# Side-chain requirements for a minibinder against a DUF3037 protein

The target was a DUF3037 domain-containing protein from Parapedobacter: MNAKTYNHALLQYRHSQALGEVMNIGLIAYFPTHRQLAFLYPENLNRLRFAYNIIPEKTIRGYFSVFSKRVEEFNANPGLFPKGKIDESFQRFVENEFLPADSSALQFGQYCTSVLYTDDIEHIKAQLYNQYLSVFQH

The starting design was an 80-residue minibinder: MREKLEKLREEYRKAKNEKELREVHRKVIDLAFEYLAGTANYEEAKIEIVEIHRKAKNTKEKIEKLMDLIEKQLKADEAQ

Folding the sequences together gives this model.
């Protein structure tokens, strides 16, 4: 009864605490079967600019850059990241190695585990992008 | 830049609760990325900004370490 699964979570932007709203601006996924981590984000931030007029773009792109680099480091040398931590709790791993839950404008949330319905993880990444981030393409 | 940092230091001193601290914290993060993006050390600086958030124990420590990072760069720039 042990369908293969993968984990994912959304990087969320909160423009201000007073508004009480968040927008999904990125996605982190881990595929245990492939021992592969991925971070996805849109090329442009026009949807945020349309929604909020002024956004901290350097902050957002700074985080994109650091997270992308950390994913590359994980995939190149997963032994530098203790195997048991990501396999024990995806949420704890993301909070420890990427960004803890905090008071900043950016946080990871909506942690999910989903069925690995294909071994083609590039297809799954494309579907996740379309489901959560494609609004930035239009 | 010095003026913007000193304004945020005053807001930090005046903050009376976690909500106000979080508002200051957000502004200091944005100032850090905005200022350091123009420096030769930016690749290292953005890593340090994220590391501060990974390692700090609470909102006050995040604010103080970010302000120290900005201050260090300001002093280096002012010495030129």

The site comprised a helical stretch of the target from Lys58 to Arg70 and a second segment from Asn96 to Ser104, which runs from helix into loop. The binder faced it mainly with its second and third helices. All structures and outcomes reported here are unverified computational predictions rather than measurements. Each candidate carried one binder mutation and was compared with the baseline, the best design up to that point.

## 1. Tyrosine at position 51

Tyrosine in place of Glu51 presumably made the binder far inferior to the baseline. The glutamate, on helix 3, had formed a salt bridge with target Arg70, and the candidate could not be placed reliably on the target. Lost charge, added bulk or both may have been responsible.

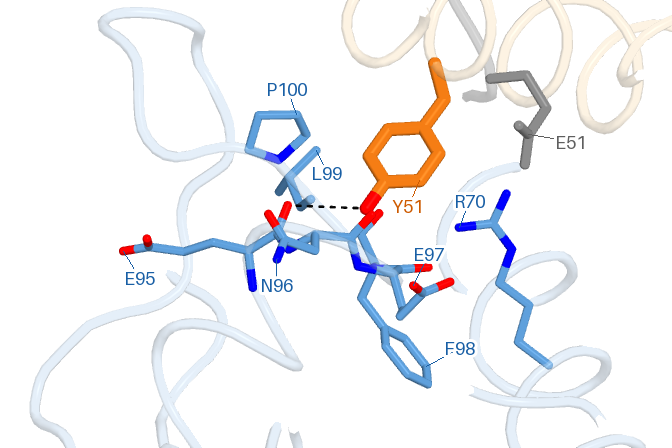
Tyrosine in place of Glu51 near target Arg70 and Glu97, with the old side chain in gray, the new one in orange and target residues in blue. These views use one predicted model apiece and draw its polar contacts as dashes; the text follows the consensus of the predictions, so the two can differ.

## 2. Leucine at position 42

The variant with leucine in place of Tyr42 seemed, in the model, to bind far less strongly than the baseline. No dependable complex emerged, although this helix 3 tyrosine had only grazed target Lys58 and Gly62. Such marginal contact did not explain the loss.

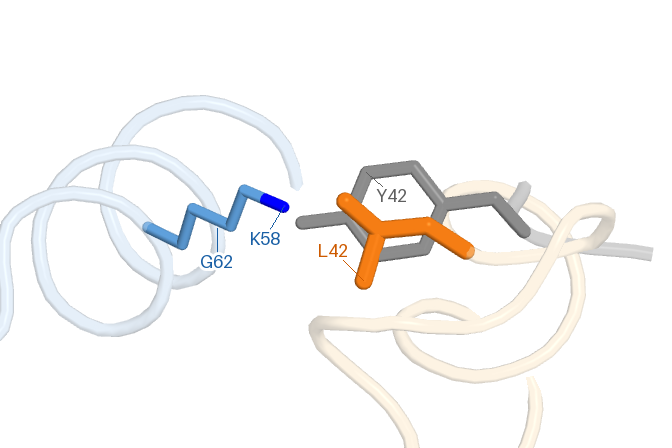
Leucine in place of Tyr42, with target Lys58 and Gly62.

## 3. Leucine at position 33

The model suggested that leucine in place of Phe33 severely hindered recognition, leaving the binding mode uncertain. From helix 2, the phenyl ring had lain against target Lys58, Thr59, Gly62 and Tyr63. Glycine leaves an open patch on a helix, which a broad, flat ring probably covered better than a smaller, branched side chain could.

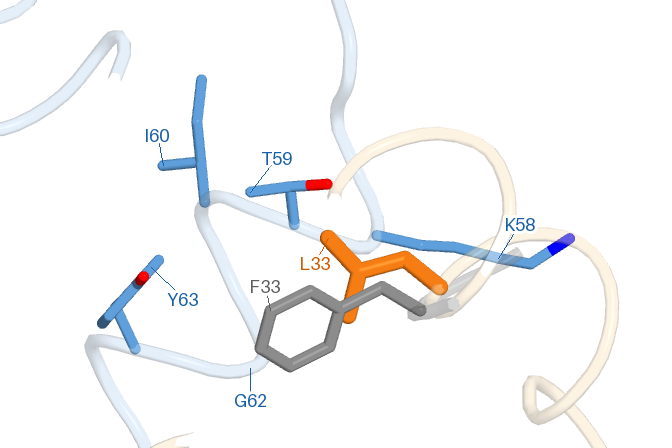
Leucine in place of Phe33, overlaid on the baseline pose, with target Lys58, Thr59, Gly62 and Tyr63.

## 4. Lysine at position 54

With lysine in place of Arg54, predicted binding was much weaker. Despite lying near the like-charged target Arg70, this helix 3 arginine had formed a salt bridge with target Glu97 and a hydrogen bond to the backbone of Asn96. Lysine kept the charge but gave no credible complex, suggesting that the reach and multiple hydrogen-bond donors of the guanidinium group mattered.

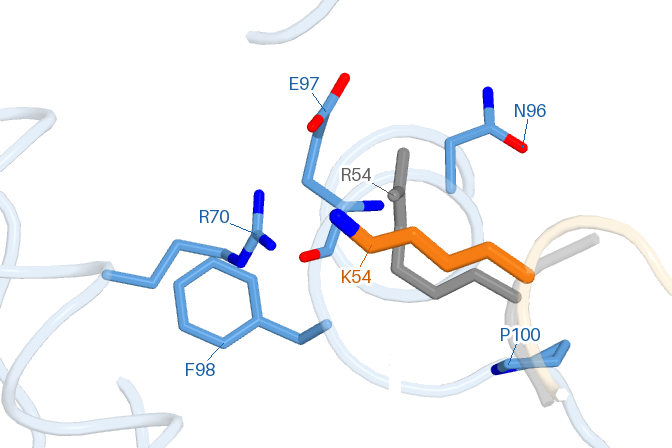
Lysine in place of Arg54, overlaid on the baseline pose, with target Arg70, Asn96 and Glu97.

## 5. Leucine at position 29

Leucine in place of Ile29 amounted to a predicted upgrade to binding. On helix 2, isoleucine had rested against target Ser104, whereas leucine met Thr59. Leucine branches farther from the backbone and favors helices, and either property may have helped it settle against the target helix. This candidate became the baseline.

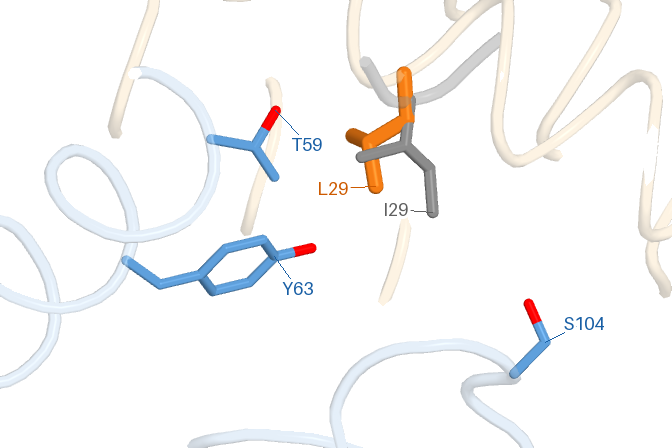
Leucine in place of Ile29, with target Thr59, Tyr63 and Ser104.

## 6. Glutamate at position 47

The computed consequence of glutamate in place of Ile47 was weakened binding. The helix 3 isoleucine had leaned on target Lys69. Glutamate formed a salt bridge with that lysine and touched target Val66, while binder Glu34 lost its contact with target Lys58. An exposed ion pair, which competes with water, perhaps could not repay the loss of nonpolar contact.

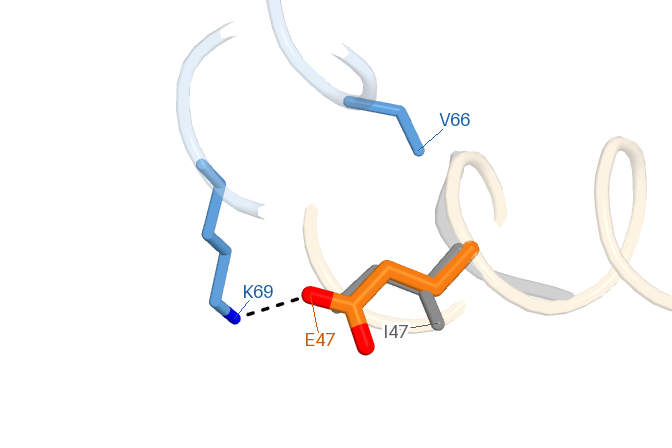
Glutamate in place of Ile47, with target Val66 and Lys69.

## 7. Alanine at position 50

As a predicted binder, the candidate with alanine in place of Val50 was far inferior to the baseline. Valine, on helix 3, had nestled against target Tyr63 and Val66, and without it the docking became unreliable. A lone methyl group probably left this hydrophobic patch underfilled.

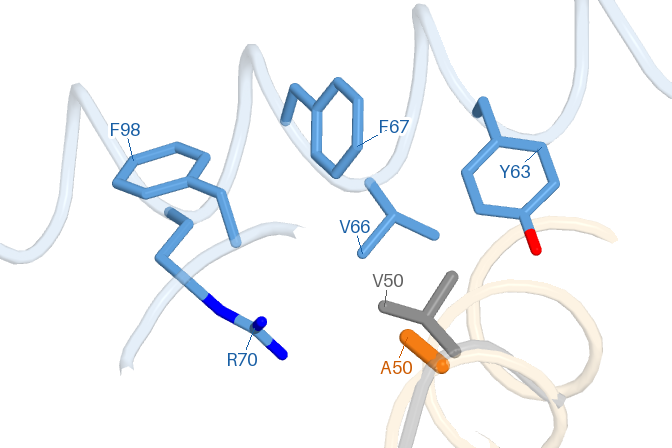
Alanine in place of Val50, overlaid on the baseline pose, with target Tyr63 and Val66.

## 8. Serine at position 34

With serine in place of Glu34, the modelled binder appeared to hold the target far less strongly and found no trustworthy orientation. This helix 2 glutamate lay against target Lys58 in the baseline and had formed a salt bridge with it in the starting design. Serine removed both length and negative charge, so their contributions could not be separated here.

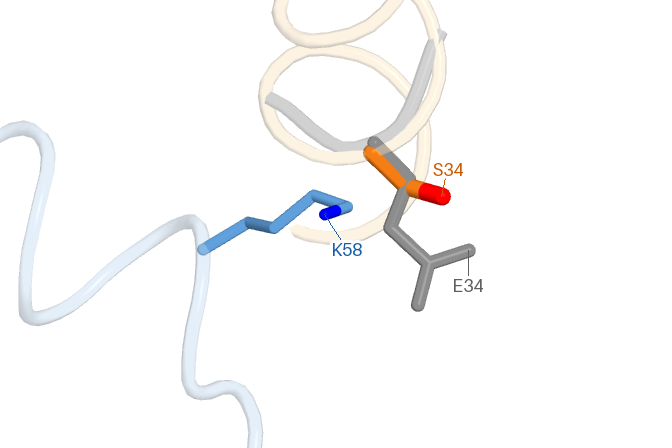
Serine in place of Glu34, overlaid on the baseline pose, with target Lys58.

## 9. Leucine at position 37

The calculations indicated that leucine in place of Ala37 greatly impaired recognition. Alanine, on helix 2, had sat directly against target Lys58, while the candidate had no well-defined complex. The larger side chain may have crowded a close approach between the helices.

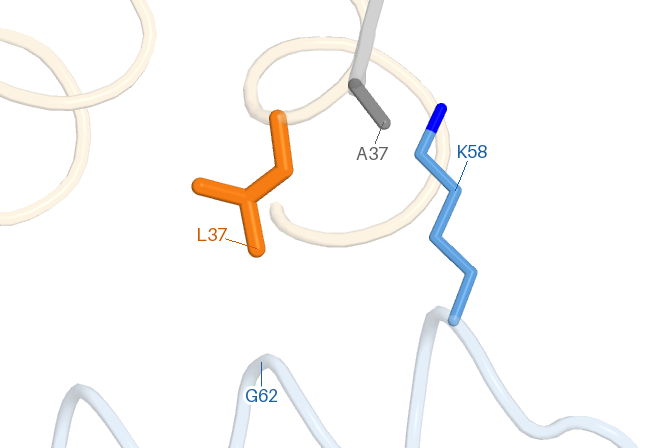
Leucine in place of Ala37, with target Lys58 and Gly62.

## 10. Glutamine at position 34

Expected binding was much weaker with glutamine in place of Glu34, and the arrangement on the target was again uncertain. Glutamine retains the length of glutamate but is neutral. Taken with the serine result, this pointed to negative charge near target Lys58 as the useful property, even though the baseline showed no salt bridge there.

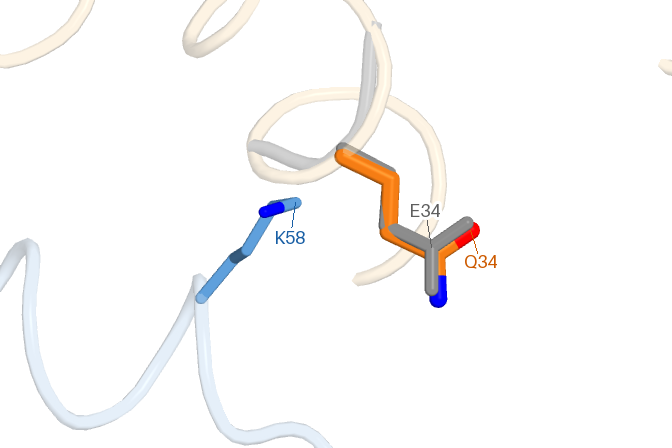
Glutamine in place of Glu34, overlaid on the baseline pose, with target Lys58.

## 11. Valine at position 46

Valine in place of Lys46 represented a large downgrade in predicted binding. The helix 3 lysine had lain against target Ser65 and donated a hydrogen bond to it, and the candidate could not be docked convincingly. Valine is short, has no side-chain donor and is less suited to helices, any of which could have contributed.

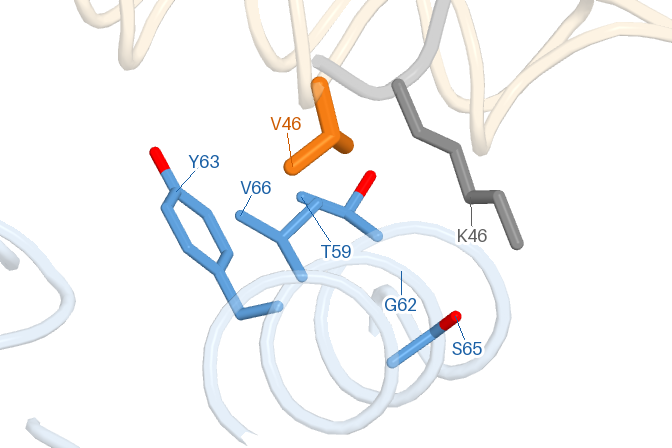
Valine in place of Lys46, with target Ser65 and Val66.

## 12. Histidine at position 42

The predicted result of histidine in place of Tyr42 was greatly weakened binding. Tyrosine had brushed target Lys58 and Gly62, whereas histidine made no persistent contact. Binder Arg26 also lost hydrogen bonds to the backbone of target Arg14 and His15, and binder Ala37 parted from Lys58. Since leucine had also fared badly, the tyrosine may have acted indirectly, perhaps by bracing the binder's helices.

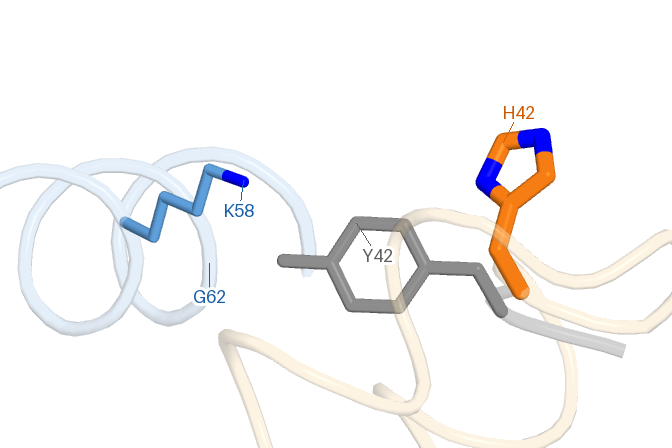
Histidine in place of Tyr42, with target Lys58 and Gly62.

## 13. Lysine at position 22

Lysine in place of Arg22 presumably left the binder on par with the baseline, in which this helix 2 arginine had no lasting target contact. Lysine touched target Gln17 and Ser103 and hydrogen-bonded to the latter. These peripheral, probably solvent-exposed contacts seemed to add little, and the mutation was not retained.

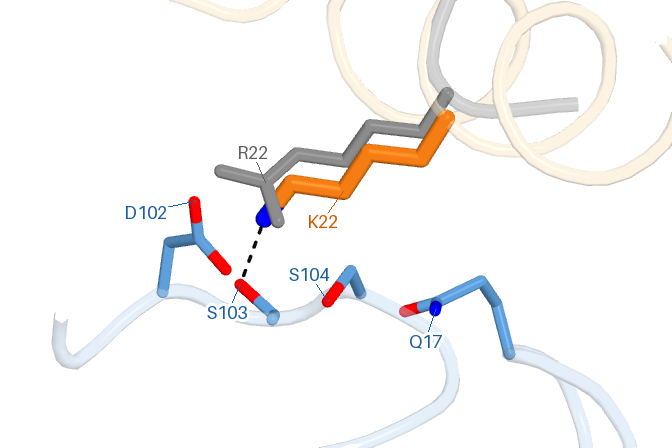
Lysine in place of Arg22, with target Gln17 and Ser103.

## 14. Serine at position 37

The variant with serine in place of Ala37 appeared, by prediction, to bind more strongly than the baseline. Where alanine had merely touched target Lys58, serine formed a hydrogen bond with it. Unlike leucine, it probably remained small enough to fit, while adding a polar partner. It joined Leu29 in the new baseline.

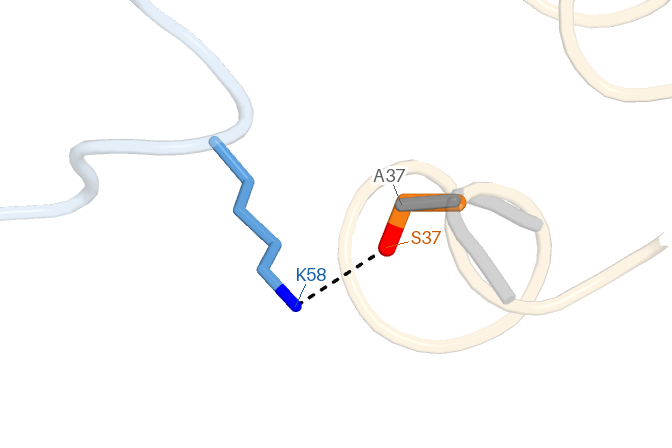
Serine in place of Ala37, with target Lys58.

## 15. Phenylalanine at position 25

The model suggested that phenylalanine in place of His25 greatly enhanced recognition. Both rings, on helix 2, only skimmed target Ser104, and the gains appeared elsewhere. Binder Leu29 reached target Tyr63, while binder His53 hydrogen-bonded to Tyr63 and met target Leu99. The more hydrophobic ring may have adjusted the binder's internal packing and so brought these residues into position. The mutation was carried forward.

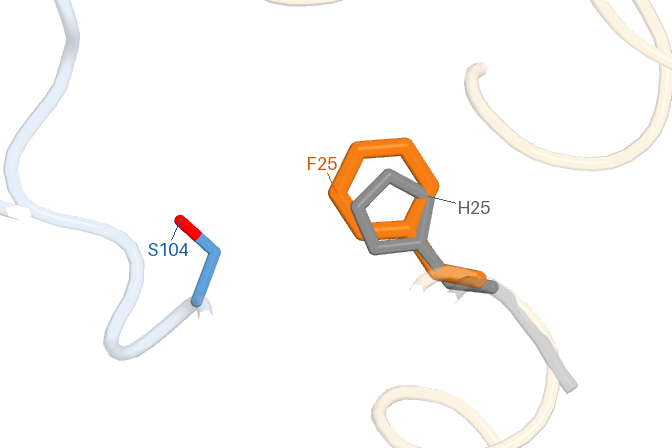
Phenylalanine in place of His25, with target Ser104.

## 16. Aspartate at position 51

Computed binding was about the same with aspartate in place of Glu51. The shorter acid preserved the salt bridge with target Arg70. Set against the tyrosine result, this suggested that a carboxylate mattered more than its exact reach. The baseline kept glutamate.

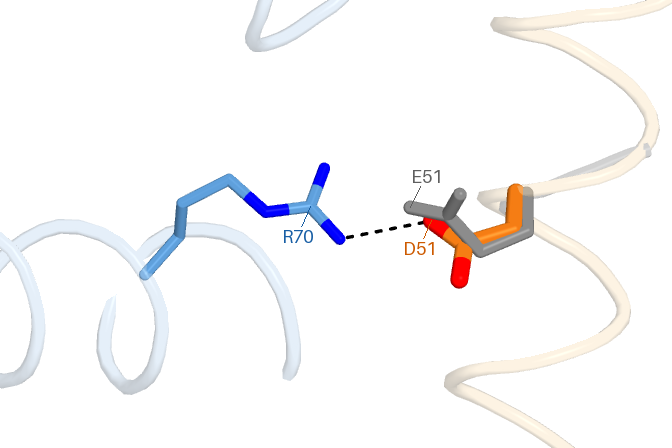
Aspartate in place of Glu51, with target Arg70.

## The final design and what the target favors

The best design combined Phe25, Leu29 and Ser37, and was predicted to bind far better than the starting design, through a confidently modelled interface.

Its sequence was: MREKLEKLREEYRKAKNEKELREVFRKVLDLAFEYLSGTANYEEAKIEIVEIHRKAKNTKEKIEKLMDLIEKQLKADEAQ

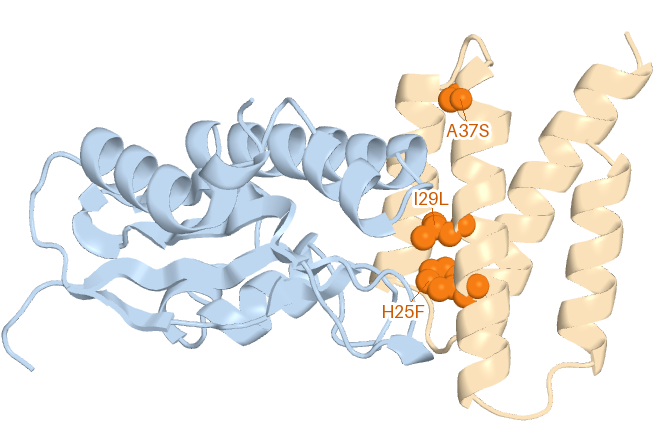
The final complex, with the target in pale blue, the binder in pale orange and the side chains that differ from the start as orange spheres.

The predictions favored a nonpolar center around target Tyr63, with binder Phe33 covering Gly62, Leu29 against Thr59 and Tyr63, and Val50 against Tyr63 and Val66. Beside it, isoleucine was preferred to glutamate at binder position 47, facing target Lys69.

Around that center, they favored an acid at binder position 34 near target Lys58, either acid at 51 for Arg70, lysine at 46 for Ser65, and arginine at 54 for Asn96 and Glu97. Binder Asp30, His53 and Lys62 made further polar contacts, with target Thr59, Tyr63 and Asp102, but were never varied. Position 37 was best served by serine, although its hydrogen bond was not evident in the final complex. Phe25 and Tyr42 were favored despite scant direct contact, whereas position 22 accepted either arginine or lysine.

The predictions argued against shrinking the central hydrophobic residues, neutralizing the acids at 34 and 51, adding bulk at 37, or treating lysine as equivalent to arginine at 54. They also cautioned against judging a mutation by its own contacts, since a new salt bridge accompanied weaker modelled binding and the largest gain came from a residue that hardly met the target.